Nanobody variants against a Bacteroidota nucleotidyl transferase domain protein

The target was a polymerase nucleotidyl transferase domain-containing protein from Bacteroidota: MMKLIEDKLNDIIVLCKVHQVKSIALFGSTAKDTMHENSDIDFLVQFSDKIEVLDYADNYFSLLEKLEKLMGKKIDLVSRKSLKNPVLIEEIDRSKVDLYAA

The starting nanobody, numbered sequentially along its chain, was: DVQLVESGGGLVQPGGSLRLSCAASGFTLSTYTMGWFRQAPGKEREFIGAISSRNGFPFYAVSEWGRFTISRDNSKNTLYLQMNSLRPEDTAVYYCAATRDRYGYLNEEFAYWGQGTLVTVSS

Here is the predicted structure of the unmutated complex.
């Protein structure tokens, strides 16, 4: 799992930039997994504060589609802004593996 | 007819600056994602950066940290690449390209290409 992510990291960064992503991280079981090839990839994303409301949906779905194509795996893409439970947020923040921040 | 024509290439000393232009005809440049690519002798064509038709903000390949700036002038239907702090490794043929994919950055995603302009960085 980590080798695949490292091999694709430059492309992940370009995708983040074109979709106005402020930061992207691995979280959940992906952040804790020991290199299982069949696992889905869990990304936590934070979009730029400058992104317009109507662009959120387009950028979210485009990023998801391009990440799935890039990685060859199913992607669980969670926007930071959509998280509301403070206990869940704290757990994610403790365990996440940061990949890129603008 | 859709056409892209690059200009502004030439010989420049290391540390110097150069501005490339890409004049578009036959289409409105702002409705496309417009990109810059380059190809050095014996190497694959590499992505430099682009301006997305969606949001109008430029974005760049990781390797181009802070030296290059992409801009456009919609009134002149022209795309620009400002290159600063040039190094001999920047010697290449520079191409502008266009795609309808608002998020395009890969070579195969671009449908229209210019002929290229040569930039040589040497003493």
């Amino acid at each position: 799992m980590m080798k695949l992510i490292e091999d694709k990291l430059n492309d992940i960064i370009v995708l983040c930039k074109v979709h106005q992503v402020k930061s992207i991280a691995l979280f959940g079981s992906t952040a804790k997994d020991t290199m299982h090839e069949n696992s889905d990839i869990d990304f936590l994303v934070q979009f730029s504060d400058k992104i317009e409301v109507l662009d959120y949906a387009d950028n979210y779905f485009s990023l998801l589609e391009k990440l799935e194509k890039l990685m060859g795996k199913k992607i669980d893409l969670v926007s930071r802004k959509s998280l509301k439970n403070p206990v869940l947020i704290e757990e994610i923040d403790r365990s996440k593996v940061d990949l890129y921040a603008a | 007819d859709v056409q892209l024509v690059e200009s502004g290439g030439g010989l420049v000393q290391p540390g110097g600056s150069l501005r490339l232009s890409c004049a578009a005809s036959g289409f409105t440049l702002s409705t496309y994602t417009m990109g810059w690519f380059r190809q050095a002798p014996g190497k694959e064509r590499e992505f430099i950066g682009a301006i997305s038709s969606r949001n109008g903000f430029p974005f760049y390949a990781v390797s181009e940290w802070g030296r290059f700036t992409i801009s456009r002038d919609n009134s002149k239907n022209t795309l620009y690449l400002q290159m600063n702090s040039l190094r001999p490794e920047d010697t290449a043929v520079y191409y502008c390209a266009a795609t309808r994919d608002r998020y395009g950055y890969l070579n195969e995603e671009f449908a229209y290409w210019g002929q290229g302009t040569l930039v040589t960085v040497s003493s």

All structures and effects described here came from comparing computed predictions, and none was measured.

In silico, the first mutation, R102→L in the binder's CDR3 loop, raised affinity for the target. The starting nanobody had no reliable placement, whereas this design settled into one, with L102 just grazing target V18. So light a touch hardly explains the gain, and removing a long, charged arginine may have mattered more than adding leucine. This design became the parent.

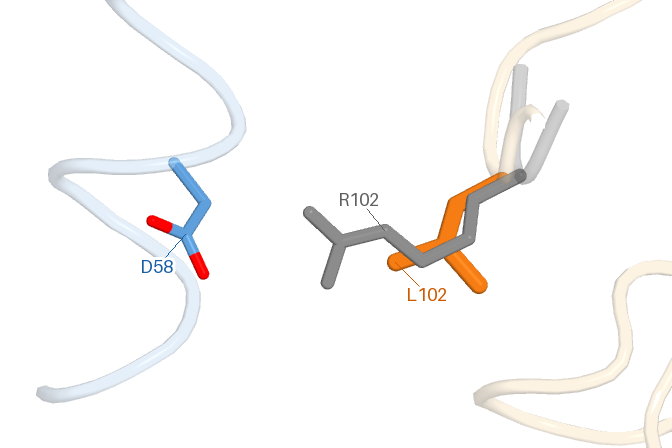
R102→L near target D58, with the old side chain in gray, the new one in orange and target residues in blue. Throughout, dashed lines are the polar contacts of just the one model drawn; the text goes by what most predictions agree on, which may be fewer bonds.

When E109→P was introduced in CDR3, the predicted complex was far weaker. The parent's glutamate formed a salt bridge with K66, on a target helix, and the proline design could not be placed with confidence. Proline both removes the negative charge and restricts the backbone, and either could have contributed. The parent kept E109.

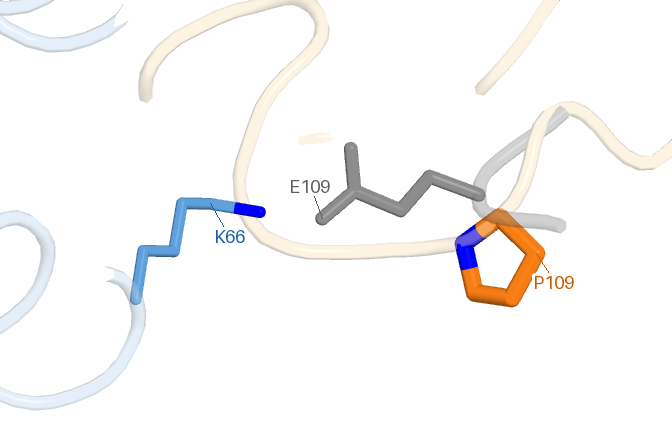
E109→P laid onto the parent's pose, with target K66.

With the CDR3 mutation E108→W, the nanobody was expected to bind much less strongly. E108 had no lasting contact with the target in this parent, yet tryptophan left the binding mode uncertain. No lost contact accounts for that, though the large indole ring may have been hard to accommodate. The mutation was dropped.

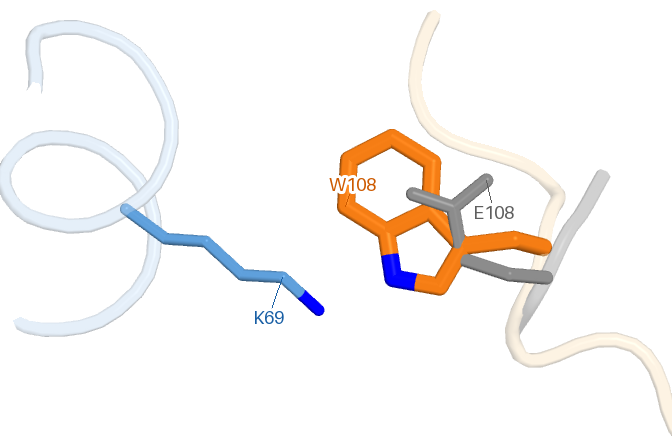
E108→W laid onto the parent's pose, with target K69.

In silico, F59→V in CDR2 raised affinity by a wide margin. The binder's phenylalanine had rested against target V18, while the smaller valine lay against K17 as well as V18. A compact, branched side chain probably let this face of the nanobody fit the target helix more closely. Elsewhere, binder E108 gained a salt bridge with target K69, which suggests that the adjustment reached CDR3. This design became the new parent.

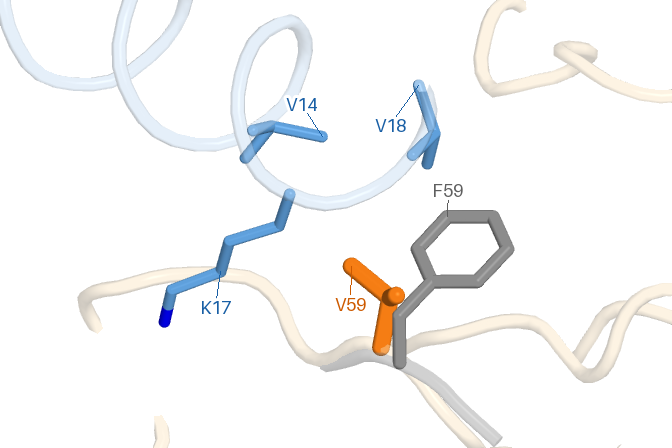
F59→V with target V14, K17 and V18.

When Y105→S was made in CDR3, the modelled complex was much weaker. The tyrosine had covered target V14 and L15, a hydrophobic patch on a helix, and with serine no dependable pose emerged. Serine is short and polar, so it presumably could not bury that surface. Y105 stayed.

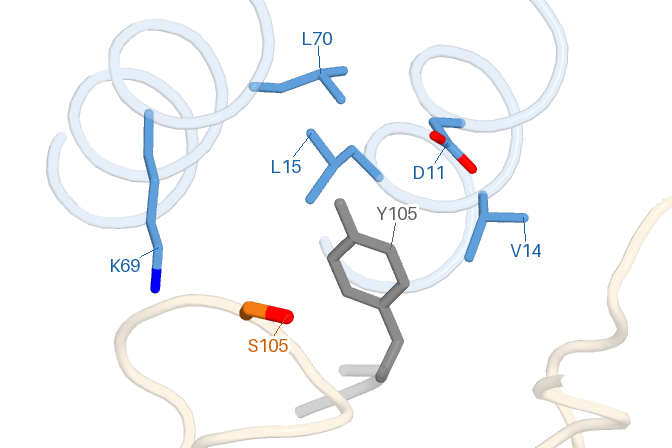
Y105→S overlaid on the parent's pose, with target D11, V14, L15, K69 and L70.

Carrying Y103→T in CDR3, the binder was predicted to hold the target far less strongly. Y103 had nestled among target V18, H19, N59, S62 and K66, hydrogen bonding to the side chain and backbone of that asparagine. The threonine design had no convincing placement. Threonine also carries a hydroxyl, but it likely lacked the reach and surface to span these helical stretches. The parent was unchanged.

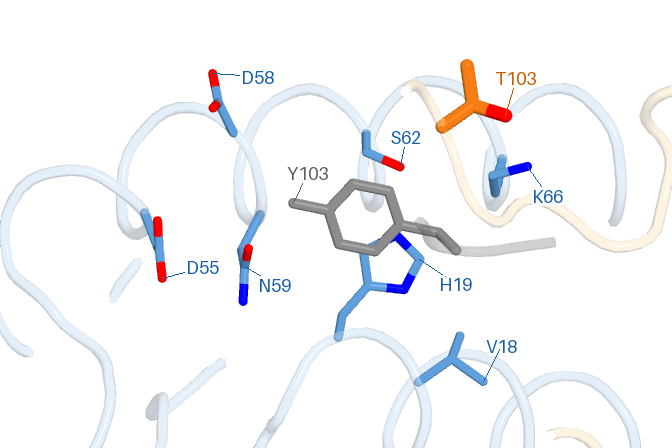
Y103→T overlaid on the parent's pose, with target residues including V18, H19, N59, S62 and K66.

In silico, A111→D in CDR3 left affinity about where it was. Neither alanine nor aspartate made a persistent contact with the target. The salt bridge from binder E108 to target K69 disappeared at no clear cost, hinting that it contributed little. The mutation was not carried forward.

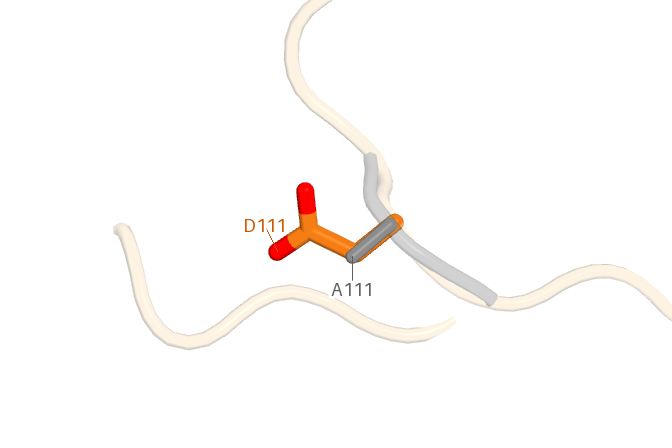
A111→D, with no target residue close enough to draw.

When G104→A was introduced in CDR3, the predicted complex was tighter. Glycine had made no consistent contact, and alanine only brushed target K66. Its neighbors in the loop gained more: Y103 formed a backbone hydrogen bond to target K66, and Y105 extended its packing to target D11. Alanine allows fewer backbone shapes than glycine, so it may have steadied the loop in a form that suited both tyrosines. It joined L102 and V59 in the parent.

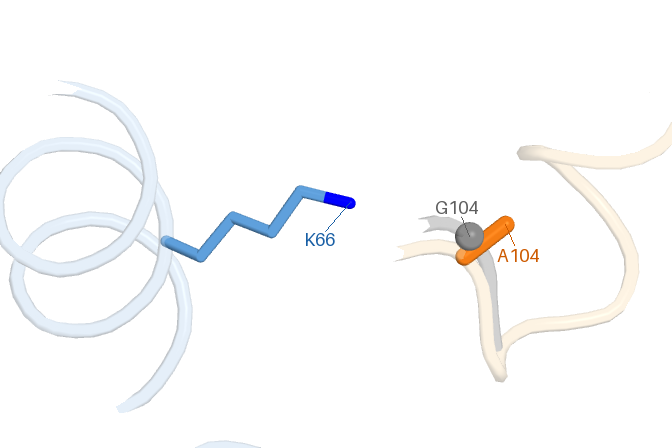
G104→A beside target K66.

With N107→P in CDR3, the nanobody was expected to bind about as strongly as the parent. Neither residue engaged the target in a sustained way. The loop apparently tolerated proline's rigidity here without benefiting from it, and N107 was retained.

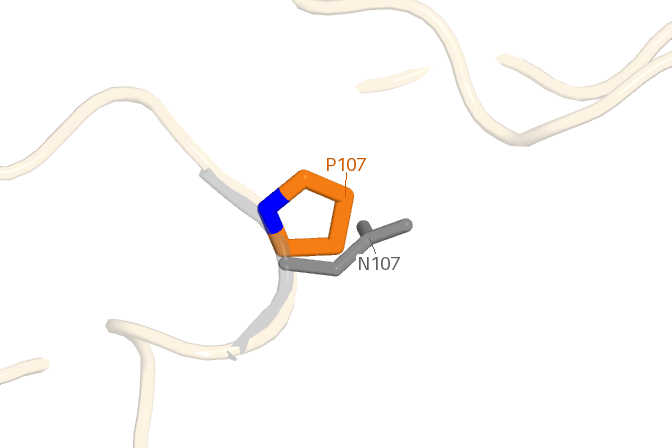
N107→P, with no target residue near enough to show.

In silico, the CDR3 mutation E108→Q did not appreciably alter affinity. Glutamate's salt bridge with target K69 was lost, and glutamine made no stable contact in its place. Surface salt bridges often add little because water competes for both charges, which may have applied here. The result also suggests that tryptophan's earlier problem was its bulk or hydrophobicity more than the missing charge. The parent kept E108.

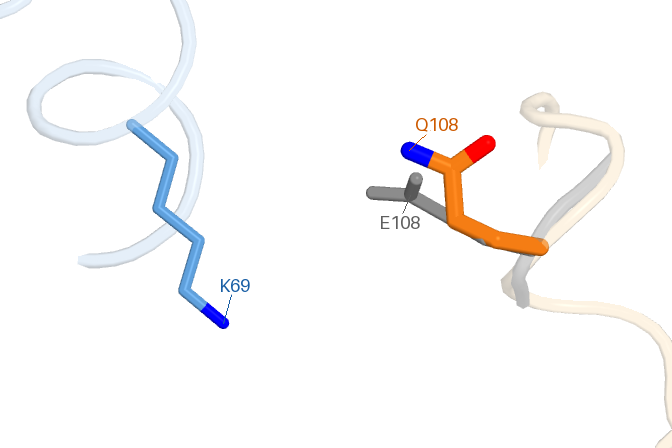
E108→Q with target K69.

When A111→D was introduced again, now in the parent carrying A104, the predicted complex was essentially no different in strength. As before, this CDR3 position had no regular contact with the target as either alanine or aspartate. The added charge seemed to have no partner in either background, and the mutation was set aside.

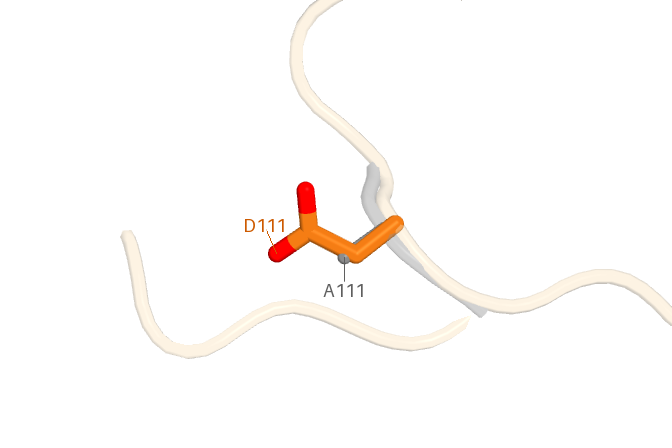
A111→D in close-up, with no target residue within drawing range.

Mutated by Y103→M, the binder was predicted to bind far less strongly. Methionine still lay against target V18, H19, N59 and S62 and kept the backbone hydrogen bond to K66. However, it lost the hydrogen bonds to target N59 and the packing against K66, while binder Y105 lost its contact with target D11. A flexible hydrophobic chain thus seemed a poor substitute for a rigid ring with a polar tip, although this design could not separate the ring's contribution from the hydroxyl's. Y103 stayed.

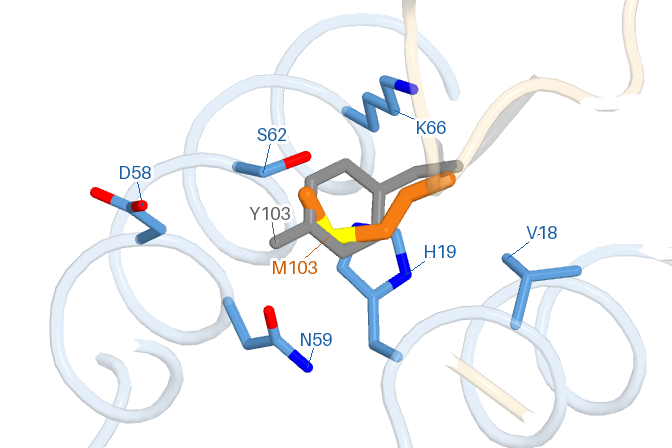
Y103→M with target V18, H19, D58, N59, S62 and K66.

In silico, D101→T in CDR3 lowered affinity sharply. The aspartate had formed a salt bridge with target K66, the same lysine that binder E109 engaged, and the threonine design found no well-defined position on the target. Neutral threonine cannot replace that charge pairing, and E109 alone was apparently not enough. The mutation was discarded.

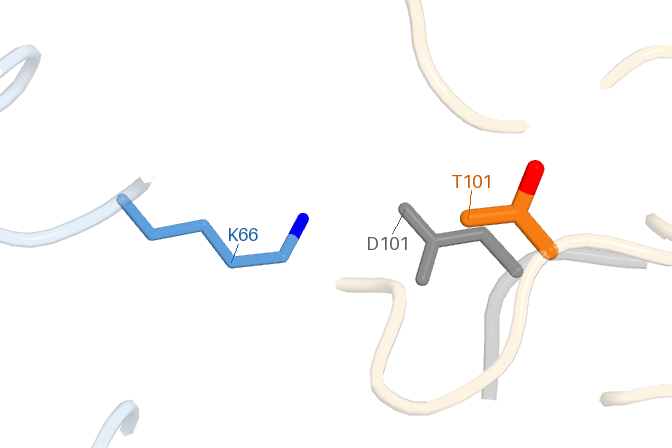
D101→T superimposed on the parent's pose, with target K66.

When L102→V was made in CDR3, the modelled complex was about as tight as before. In this parent the leucine had no enduring target contact, and valine only skimmed target V18. That fits the idea that the earlier gain here came from losing arginine, with little owed to leucine's particular shape. L102 remained.

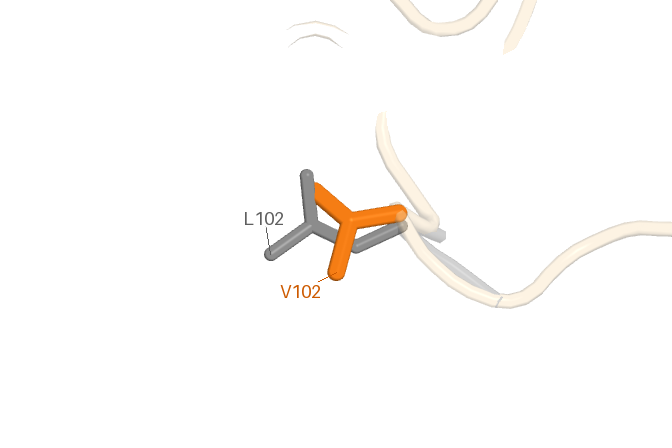
L102→V, with no target residue close enough to draw.

With Y105→F, the nanobody was expected to bind roughly as strongly as the parent. Phenylalanine sat against target D11, V14 and L15, just as tyrosine had. The hydroxyl therefore looked dispensable, with the ring doing the work on this largely nonpolar patch. With no clear gain, the parent kept its tyrosine.

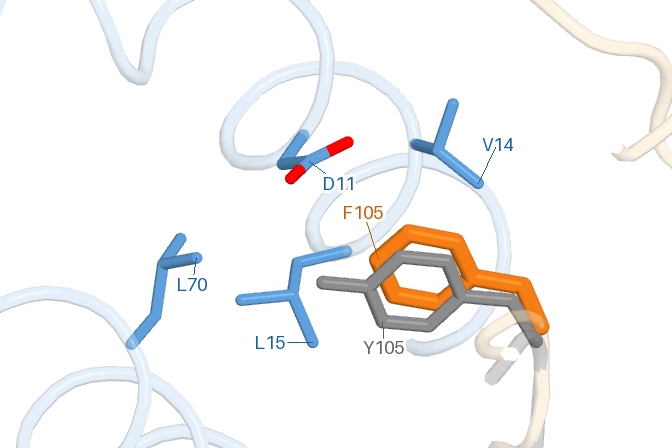
Y105→F with target D11, V14, L15 and L70.

In silico, E109→Y lowered affinity greatly. Tyrosine leaned against target K66 but could not reproduce glutamate's salt bridge, and binder Y103 also lost its backbone hydrogen bond to that lysine. Together with the proline result, this suggests that position 109 needed the negative charge, and that simply touching the lysine was insufficient. E109 was retained.

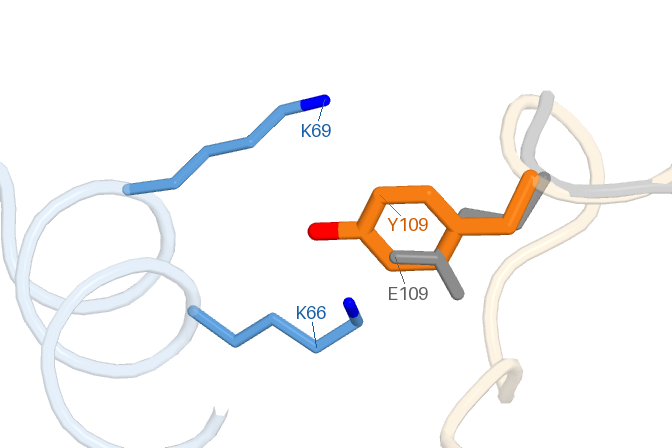
E109→Y with target K66 and K69.

When Y105→M was introduced, the predicted complex was weaker. Methionine reached the same target residues, D11, V14 and L15, so the contacts alone do not explain the drop. A flat, rigid ring may cover the patch better than a flexible chain, which would fit phenylalanine matching tyrosine, methionine falling short and serine faring very poorly. The parent stayed as it was.

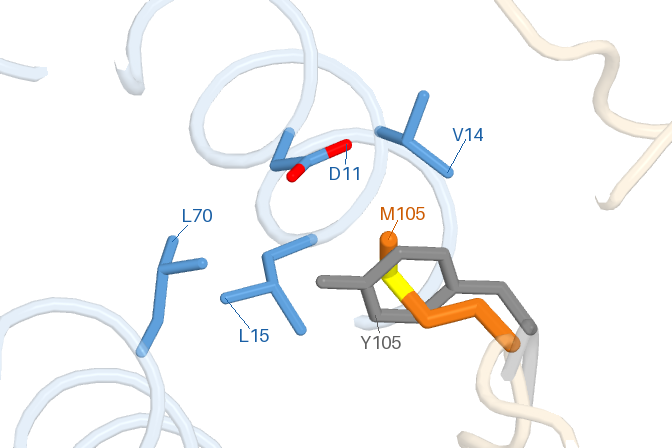
Y105→M with target D11, V14, L15 and L70.

With V59→F, which restored the starting residue in CDR2, the binder was predicted to bind much less strongly. Phenylalanine kept the contact with target V18 but gave up K17, and binder Y103 lost its backbone hydrogen bond to target K66. Valine had now been favored in both directions and in different backgrounds, supporting the inference that a bulky ring here disturbed the wider fit. V59 stayed.

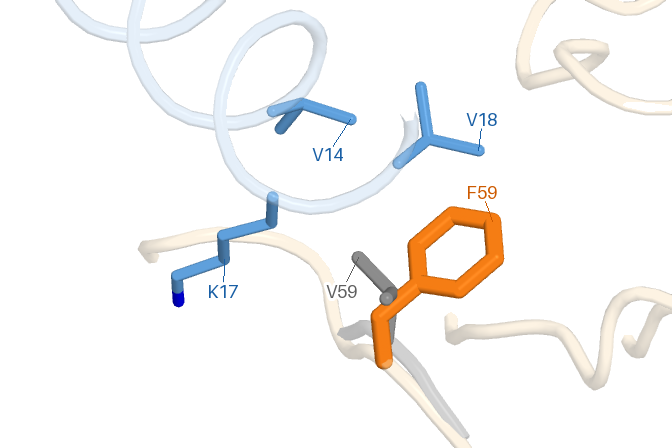
V59→F with target V14, K17 and V18.

The best design overall carried R102→L, F59→V and G104→A. It had a confidently modelled interface and was predicted to bind far better than the start.

Its sequence was: DVQLVESGGGLVQPGGSLRLSCAASGFTLSTYTMGWFRQAPGKEREFIGAISSRNGFPVYAVSEWGRFTISRDNSKNTLYLQMNSLRPEDTAVYYCAATRDLYAYLNEEFAYWGQGTLVTVSS

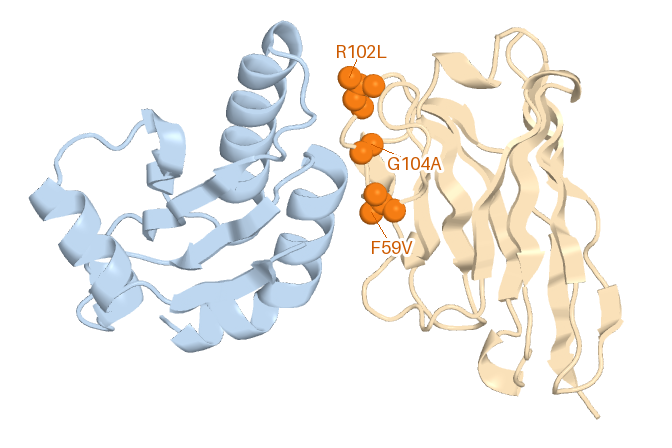
The whole final complex, with the target in pale blue, the binder in pale orange and side chains that differ from the start as orange spheres.

On this mostly helical site, the predictions favored a CDR3 that combined aromatic packing with acidic partners for target K66. Binder position 103 did best as tyrosine, lying across target V18, H19, S62 and K66 and hydrogen bonding to N59. Binder position 105 called for an aromatic ring, tyrosine or phenylalanine, over target D11, V14 and L15. The binder's D101 and E109 each paired with target K66, and every replacement tried for them was costly.

Around that core, the predictions preferred modest side chains in the binder: valine at 59 against target K17 and V18, alanine over glycine at 104, and leucine or valine over arginine at 102. The final model also placed the binder's framework residue F47 against target V14 and its framework V62 against target N10 and I13, while R54 in CDR2 made a salt bridge with target D55 and a hydrogen bond with target N59. Those binder positions were never varied, so their importance remained untested.

The changes the predictions disfavored were removing either acid that engaged target K66, trading the rings at binder positions 103 and 105 for nonaromatic side chains, and putting a bulky aromatic at 59 or 108. Proline at 107, glutamine at 108 and aspartate at 111 were each tolerated in the binder, but brought no clear predicted gain.